The binder covered a mostly helical surface of a HipA family kinase from Gammaproteobacteria, where exposed leucines, a methionine and a phenylalanine lay among polar and charged side chains, with loops along the edge.

Target sequence: MIQQNLVRLNVEEVYPQRTGTAHAGGFCRCDDGLDYAYKAAEHSAPFVPATEWLCTQLAQASRIQTPPIEIIYTENGSPWFGSRIEGGKLDEDECLLALQSGEMADRIIGLSERLSSIYALDLFVNNIDRHGKNYLFRTSLNRTILLAFDFSLAWLAHSPQLRGYPQPDTNTEMAHRFLASMYGFDVKSAQKTINAIAELPNAWIDGASATIPHEWKQGVDIDAAIEWWKSDERAARCEEIRGTLV

The starting design was a 73-residue minibinder: MEKIEKIIEKAIIIIEYMIMVIKEFKEEFKKRKKNGEDDDDDKKVIKRLIEIVKVLLKALIKLLEELIEELEQ

Modelled complex:
């Protein structure tokens, strides 16, 4: 049988729950033979799959590397957010220690640039929970690369209209201060990320939100987020952030 | 004096980050206890916390050594 573009990706096996992630999620294998980190509205807050979907698509549109994302379906037909767990022989505990010790600078070309770009995105989407476990490391073309992961406490977690910023006592701000003190802060890269977001067309949100399942919209005002994206407030927010990135 | 203030600020940043890490592990332990996780997996999580905290403590020791050197000028 030849698979078509519209064939659903189905959950085959849910692994025992892993700890240490924001909002109750887990790991599974789908019928494409690949593993996914999943988030389900029924296991967490109703906004989680939608905010993960929008924020990750925005990250990709602003050239921040993320795992591939998919909508994956349980046997009961429930849609879950799936973030692909891709191959690589990198010890996650060792990479996390290397990041926090300063040693990762020798392993990733442009580490400061990547961290600074991710921080700029986190400010824009009001991600309050960026910490060391929310960076992923894998091998690509004989290099270690950094991926942004887990937007469950961003954007729709707070409001469809992005008007707030992470407070100083949030994981995002504490991790930012630490990582910036360790690796430096690259203002040019952070500004470039914000400029990319500002330059996206109003219609970008229509494509990004088009595939959001009806189930993820229950009690989550996606339409308000779409209207906010198309308003003058997006450009104003980008200008505010550019003014704070020094 | 400005250099001393910067060293103290860096120390505060590391301490705040360390508190954040410990709080995240505390939440991880709560979830594991609620889900009935295996004791051997709990030991792995504790070892991970210890290793991270050791790295951060070494960074603080380095800052204290730097501070002593600055005060001796």
């Amino acid at each position: 049988m030849i698979q078509q573009n519209l064939v659903r990706l189905n959950v085959e096996e849910v692994y025992p729950q892993r700890t240490g992630t924001a909002h109750a999620g887990g790991f599974c294998r789908c019928d494409d033979g690949l593993d996914y980190a999943y988030k389900a509205a029924e296991h967490s807050a109703p906004f989680v799959p939608a905010t993960e979907w929008l924020c990750t698509q925005l990250a990709q549109a602003s050239r921040i590397q993320t795992p591939p994302i998919e909508i994956i379906y349980t046997e009961n037909g429930s849609p879950w957010f799936g973030s692909r767990i891709e191959g690589g022989k990198l010890d996650e505990d060792e990479c996390l220690l290397a990041l926090q010790s300063g040693e990762m600078a020798d392993r990733i070309i442009g580490l400061s640039e990547r961290l600074s770009s991710i921080y700029a995105l986190d400010l824009f989407v009001n991600n309050i929970d960026r910490h060391g476990k929310n960076y992923l490391f894998r091998t690509s073309l004989n290099r270690t690369i950094l991926l942004a992961f887990d937007f469950s406490l961003a954007w729709l977690a707070h409001s469809p209209q992005l008007r707030g910023y992470p407070q100083p006592d949030t994981n995002t701000e504490m991790a930012h201060r630490f990582l910036a003190s360790m690796y430096g802060f690259d203002v040019k890269s952070a500004q470039k990320t914000i400029n990319a977001i500002a330059e996206l067309p109003n219609a970008w949100i229509d494509g990004a939100s088009a595939t959001i399942p009806h189930e993820w919209k229950q009690g989550v005002d996606i339409d308000a987020a779409i209207e906010w994206w198309k308003s003058d407030e997006r450009a104003a927010r980008c200008e505010e952030i550019r003014g704070t990135l020094v | 004096m400005e250099k001393i203030e910067k060293i103290i600020e860096k120390a505060i940043i590391i301490i705040e980050y360390m508190i954040m890490v410990i709080k995240e592990f505390k939440e991880e332990f709560k979830k594991r206890k609620k889900n009935g996780e295996d004791d051997d997996d709990d030991k792995k999580v504790i070892k991970r916390l210890i290793e991270i905290v050791k790295v951060l403590l070494k960074a603080l020791i380095k800052l204290l050594e730097e501070l002593i050197e600055e005060l001796e000028q």

Its first helix lay against target F178, R177, M174 and N171, while its second covered target L96, L97 and S101. All structures and outcomes here were computed by a predictive model, with nothing measured in a laboratory.

The first round, I52E, was predicted to stabilize the complex greatly. In the binder's second helix, isoleucine had touched target L96; glutamate lay against both L96 and L97, and binder V55 gained contact with target Q100. Glutamate's methylene groups can pack against leucines while its tip stays hydrated, which may have suited this site. The swap was kept.

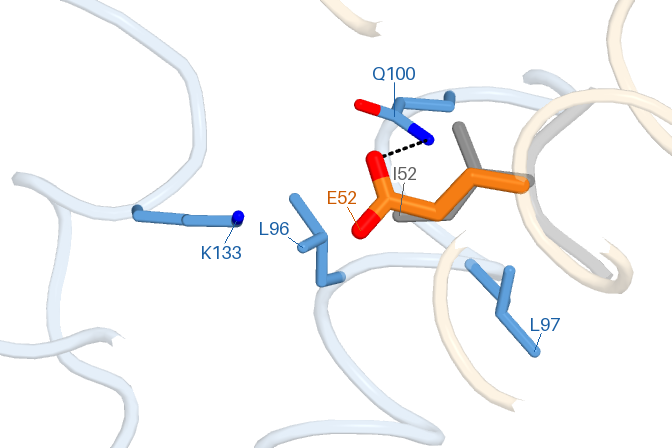
I52E near target L96, L97 and Q100, with the old side chain gray, the new one orange and target residues blue. In every panel, a dashed line is a polar contact in that particular model; some don't hold up in repeat predictions, and the text doesn't count them.

In round two, V21S strongly destabilized the predicted complex. This first-helix valine had only grazed target Q100, and serine made no lasting contact. So small a loss hardly explained the result; valine may have supported the binder's own packing.

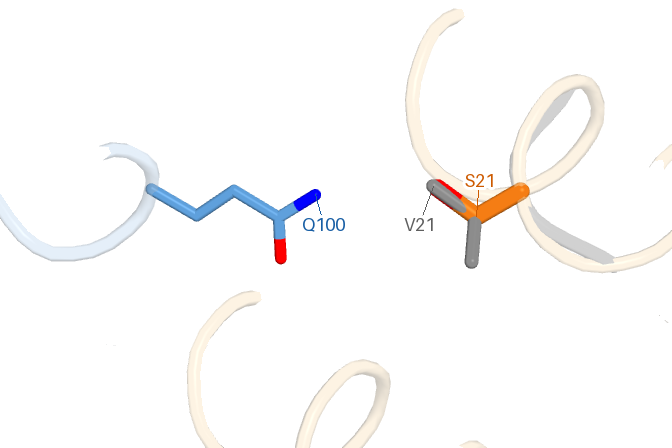
V21S beside target Q100.

Round three, E24N+F25N+K31Q, was also predicted to be strongly destabilizing. Binder E24 had hydrogen-bonded to target N171 near the like-charged D129, F25 had no stable contact by then, and K31 had brushed target H23. The variant could not be placed reliably, leaving the cause unknown.

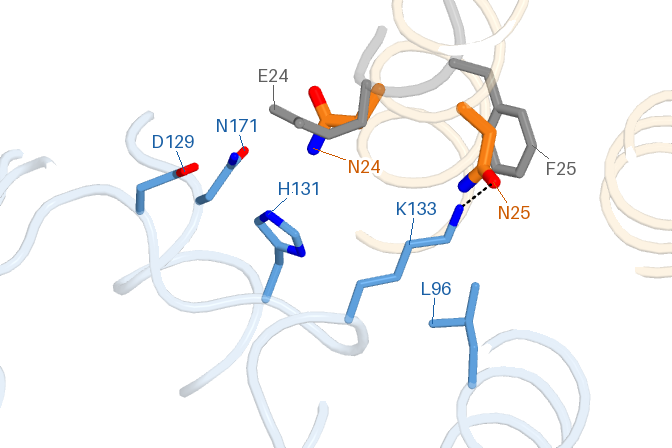
E24N+F25N near target D129, K133 and N171.

With I13V+Y17F+L56W, round four brought a large predicted destabilization. The binder shifted: V13 lost target R177, W56 remained on F178, and F17 lacked the hydroxyl with which tyrosine had bonded to target Q100. That bond may have helped fix the binder's position, although three simultaneous swaps prevented a firm assignment.

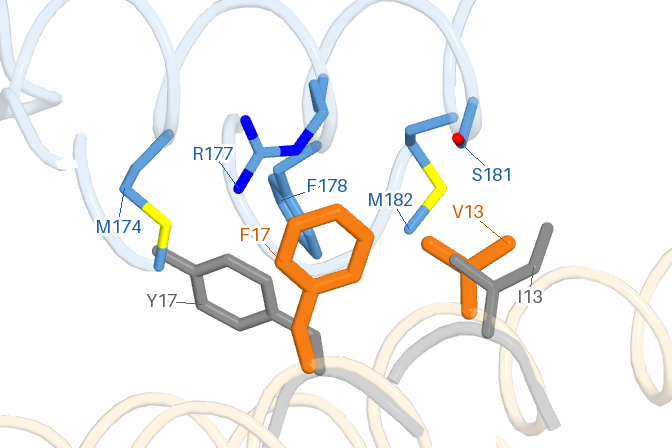
Y17F+I13V near target R177, F178 and S181, with the old binder laid onto the new pose.

Round five tried I14T+K31Q+E52Q, and the modelled complex was much less stable. No dependable binding mode emerged. The swaps had put a smaller, polar residue where I14 met target F178, and removed charges at binder positions 31 and 52.

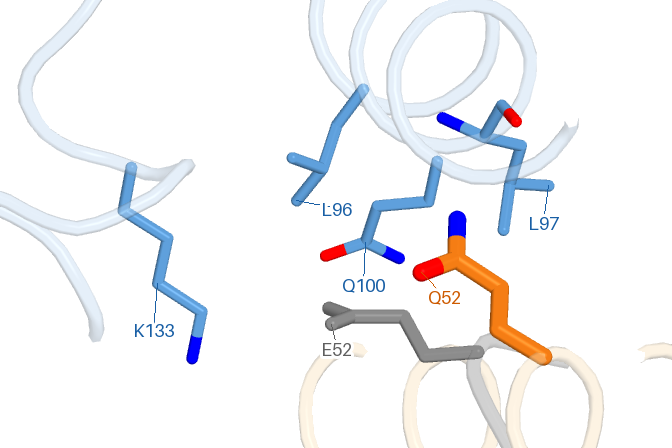
E52Q near target L96, L97 and Q100, with the variant laid onto the earlier design's pose.

In round six, F25N+N35D+E37L was predicted to stabilize the complex. None of the old side chains had held a steady contact in the best design so far. Now N25 hydrogen-bonded to target K133, and L37, in the binder's loop, packed against target Q17 and T19; D35 stayed free. Either new contact could have helped, and all three swaps were carried forward.

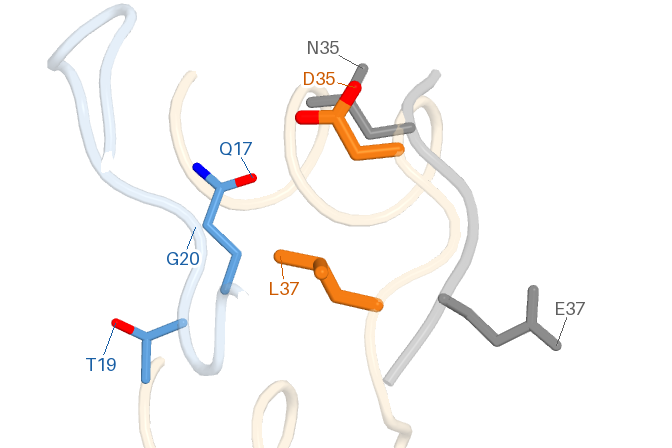
E37L+N35D beside target Q17, T19 and G20.

R32M+E52K+L56F, in round seven, was computed to destabilize the complex severely, and the binder's placement became uncertain. Previously R32 had rested on target T19, L56 on F178, and E52 on the leucine pair, by now also hydrogen-bonding to Q100. Lysine cannot accept a hydrogen bond as glutamate does, one possible cause.

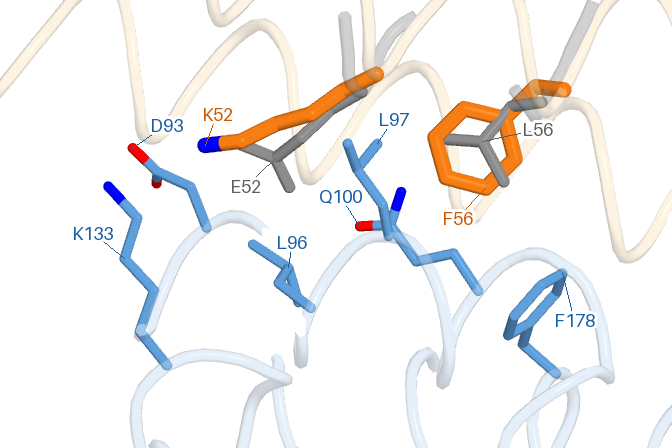
E52K+L56F near target L96, L97, Q100 and F178.

Round eight, E24N+R48A+A59V, stabilized the predicted complex. N24 kept the bond to target N171 without placing a negative charge beside D129. A48 gave up arginine's packing on target D93 and K133, but also its like-charge encounter with K133. V59 reached target S101 and M182, which alanine had not. Relieved repulsion and added packing plausibly outweighed the losses, which included binder M20's contact with target H131 and N25's bond to K133. With these swaps kept, the best design so far carried both E24N and F25N, so that pair was tolerable here despite round three.

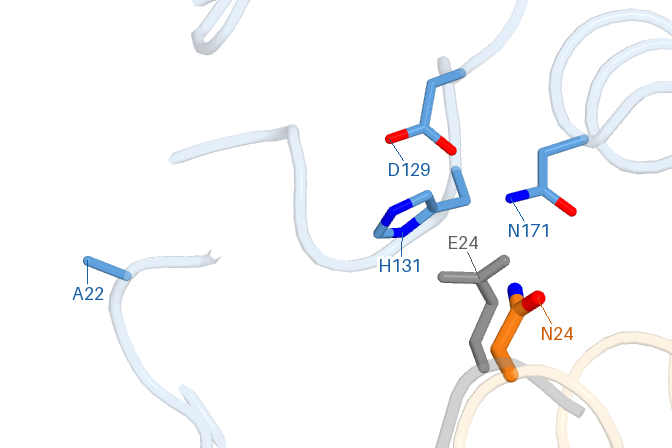
E24N near target D129, H131 and N171.

For R32S+E51Y+E52H in round nine, the prediction was a large destabilization. S32 lost target T19, and Y51 only skimmed L97, against which glutamate had packed. H52 still covered both target leucines but made no bond to Q100, suggesting that covering them was not enough.

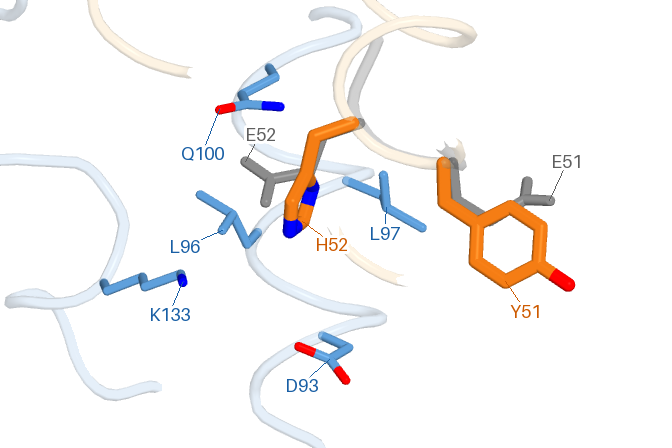
E52H+E51Y near target L96, L97 and Q100.

Round ten, I13V+I14K+L56K, was expected to destabilize the complex greatly and yielded no credible arrangement. All three original residues had packed on target F178. Surrounding an aromatic ring with two lysines and a shorter valine probably spoiled its hydrophobic cover.

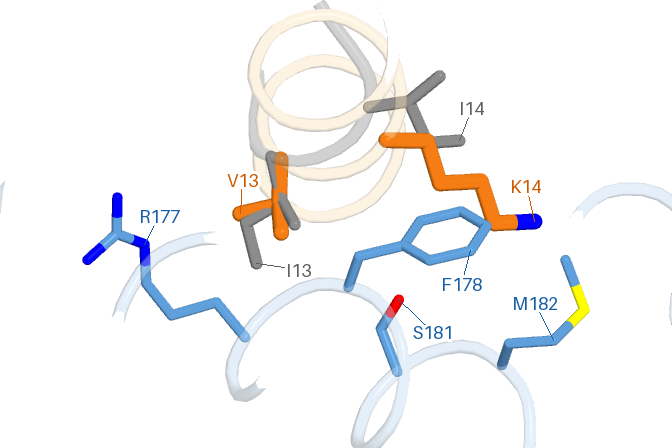
I13V+I14K near target R177 and F178.

E16M+E52A+L56I destabilized the modelled complex in round eleven. M16 packed on target M174 in place of glutamate's salt bridge to R177. A52 made only glancing contacts, and I56 met target Q100 instead of F178. The new packing apparently did not repay the losses.

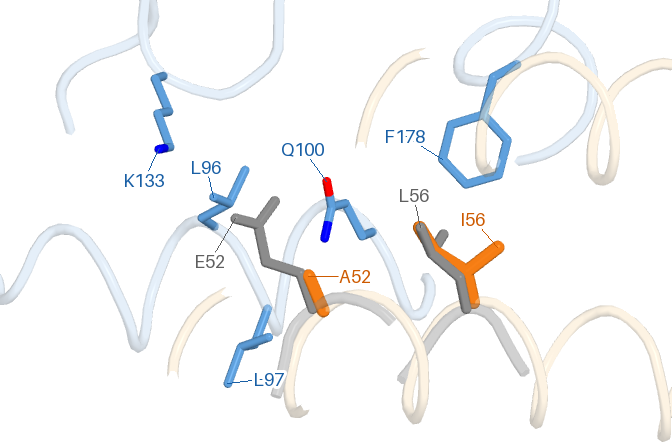
E52A+L56I near target L96, L97, Q100 and F178.

In round twelve, Y17L+E28Y+L37H was predicted to be highly destabilizing, with no trustworthy placement. Binder Y17 had bonded to target Q100 and packed on A175 and F178, E28 had paired with K133, and L37 had lightly touched target Q17. Leucine offered neither ring nor hydroxyl, and Y28 no charge, so either loss might have mattered.

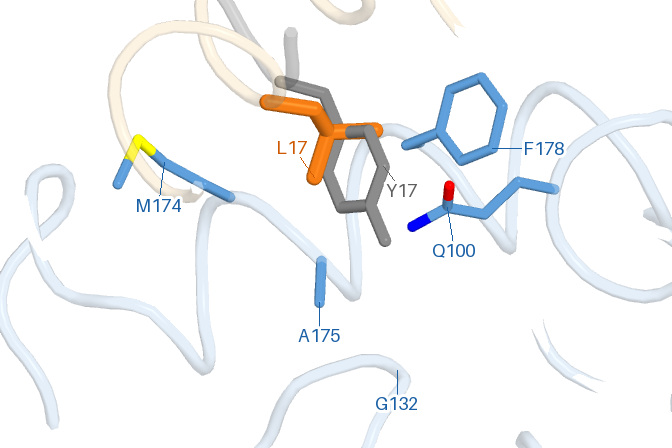
Y17L near target Q100, A175 and F178.

Round thirteen tested I14T alone, which sharply destabilized the predicted complex. Isoleucine had packed on target F178; with threonine, the model found no convincing fit. Both are branched, so the need here seemed to be for nonpolar bulk. This swap might also have sufficed to explain round five.

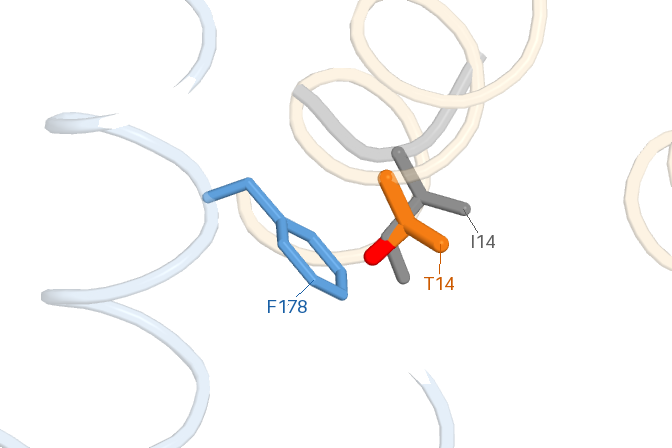
I14T beside target F178.

N24Q+E51M+E52D, in round fourteen, lowered the complex's predicted stability. Q24 lost the hydrogen bond to target N171, while M51 preserved packing on L97. D52 still bonded to target Q100 but no longer packed on the leucines, presumably because aspartate is one methylene shorter.

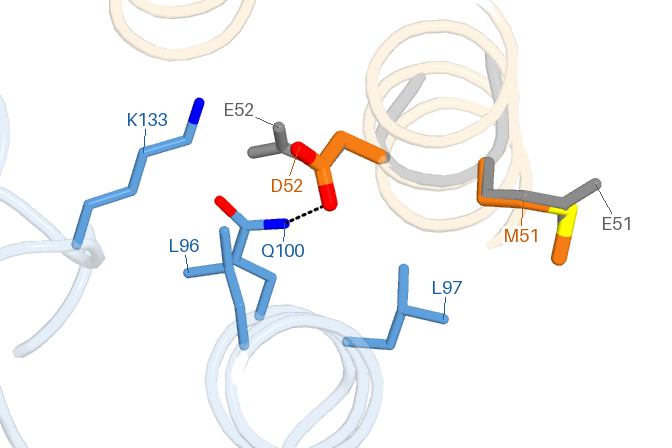
E52D+E51M near target L96, L97 and Q100.

Round fifteen combined M20Y+E28D+L56T and was predicted to destabilize the complex. Y20 retained methionine's packing and added hydrogen bonds to target N171. However, the shorter D28 lost target K133, and T56 left F178 to bond with Q100. Binder Y17 lost Q100 while gaining M174, and I13 lost F178. The new bonds seemingly could not offset this disruption.

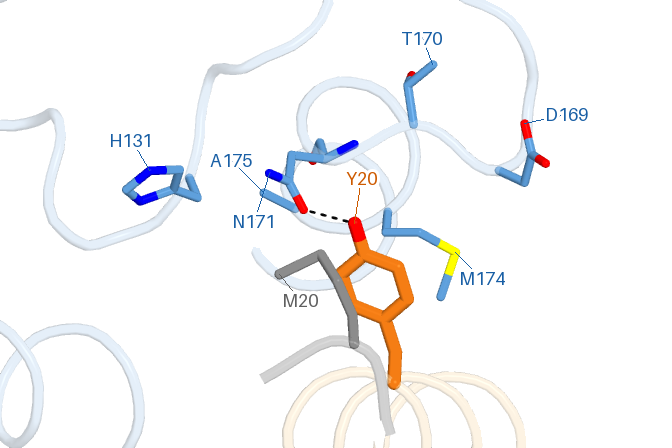
M20Y near target H131, N171 and M174.

After E16I+N25L+E28Q in round sixteen, the computed complex was far less stable and its geometry unresolved. Binder N25 had only brushed target K133, but E16 and E28 had formed salt bridges to R177 and K133. Removing both charges was a likely cause.

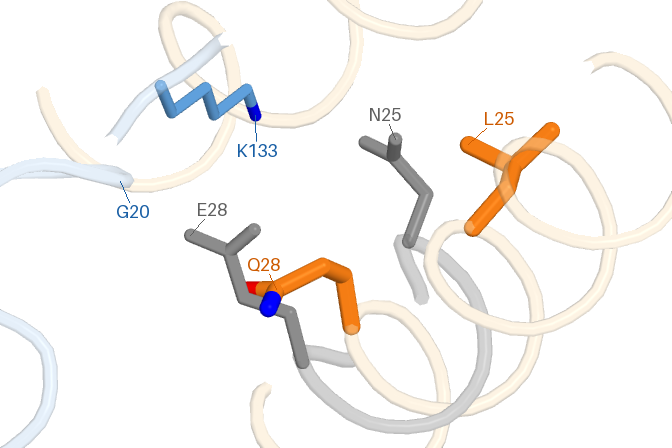
E28Q+N25L near target G20 and K133, with the variant laid onto the earlier design's pose.

In round seventeen, E16K+R32G+E52D was predicted to destabilize the complex. K16 forfeited the salt bridge to target R177, G32 lost T19, and D52 again kept Q100 without the leucines. New contacts from binder D35 to the backbone of target G20, and from L37 to target R18, appeared insufficient to compensate.

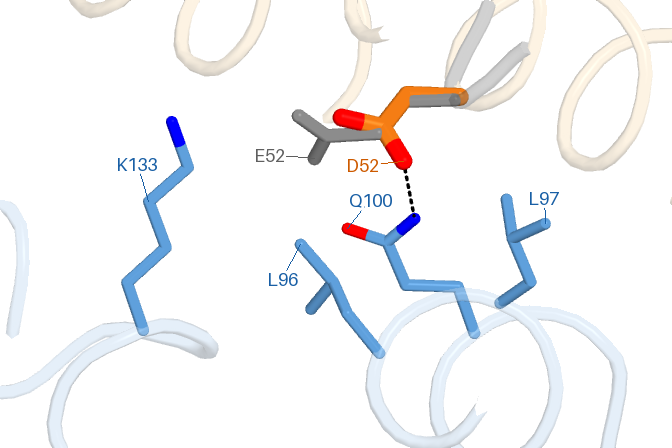
E52D near target L96, L97 and Q100.

The best design overall came from round eight and carried E24N+F25N+N35D+E37L+R48A+I52E+A59V. It was predicted to form a much more stable complex than the starting design, with a confidently modelled interface.

Final sequence: MEKIEKIIEKAIIIIEYMIMVIKNNKEEFKKRKKDGLDDDDDKKVIKALIEEVKVLLKVLIKLLEELIEELEQ

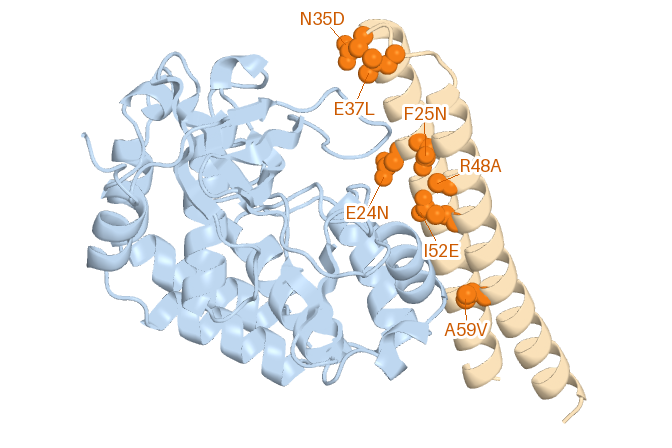
The final complex, with the target pale blue, the binder pale orange and side chains that differ from the start as orange spheres.

For this target, the predictions favored a hydrophobic cover over F178, supplied by binder I13, I14 and L56, with Y17 both packing there and bonding to target Q100. Binder position 52 did best with glutamate, long enough to lie on target L96 and L97 and able to bond to Q100. Around this center, the preferred design had glutamates at 16 and 28 facing target R177 and K133, a neutral asparagine at 24 for target N171, and packing from M20, R32, E51, V55 and V59.

The predictions argued most directly against small polar residues at binder positions 14 and 21 and against returning 52 to isoleucine. Less certainly, since the evidence came from combined swaps, they disfavored lysines around target F178, shortened or neutralized glutamates, and like charges beside target D129 or K133.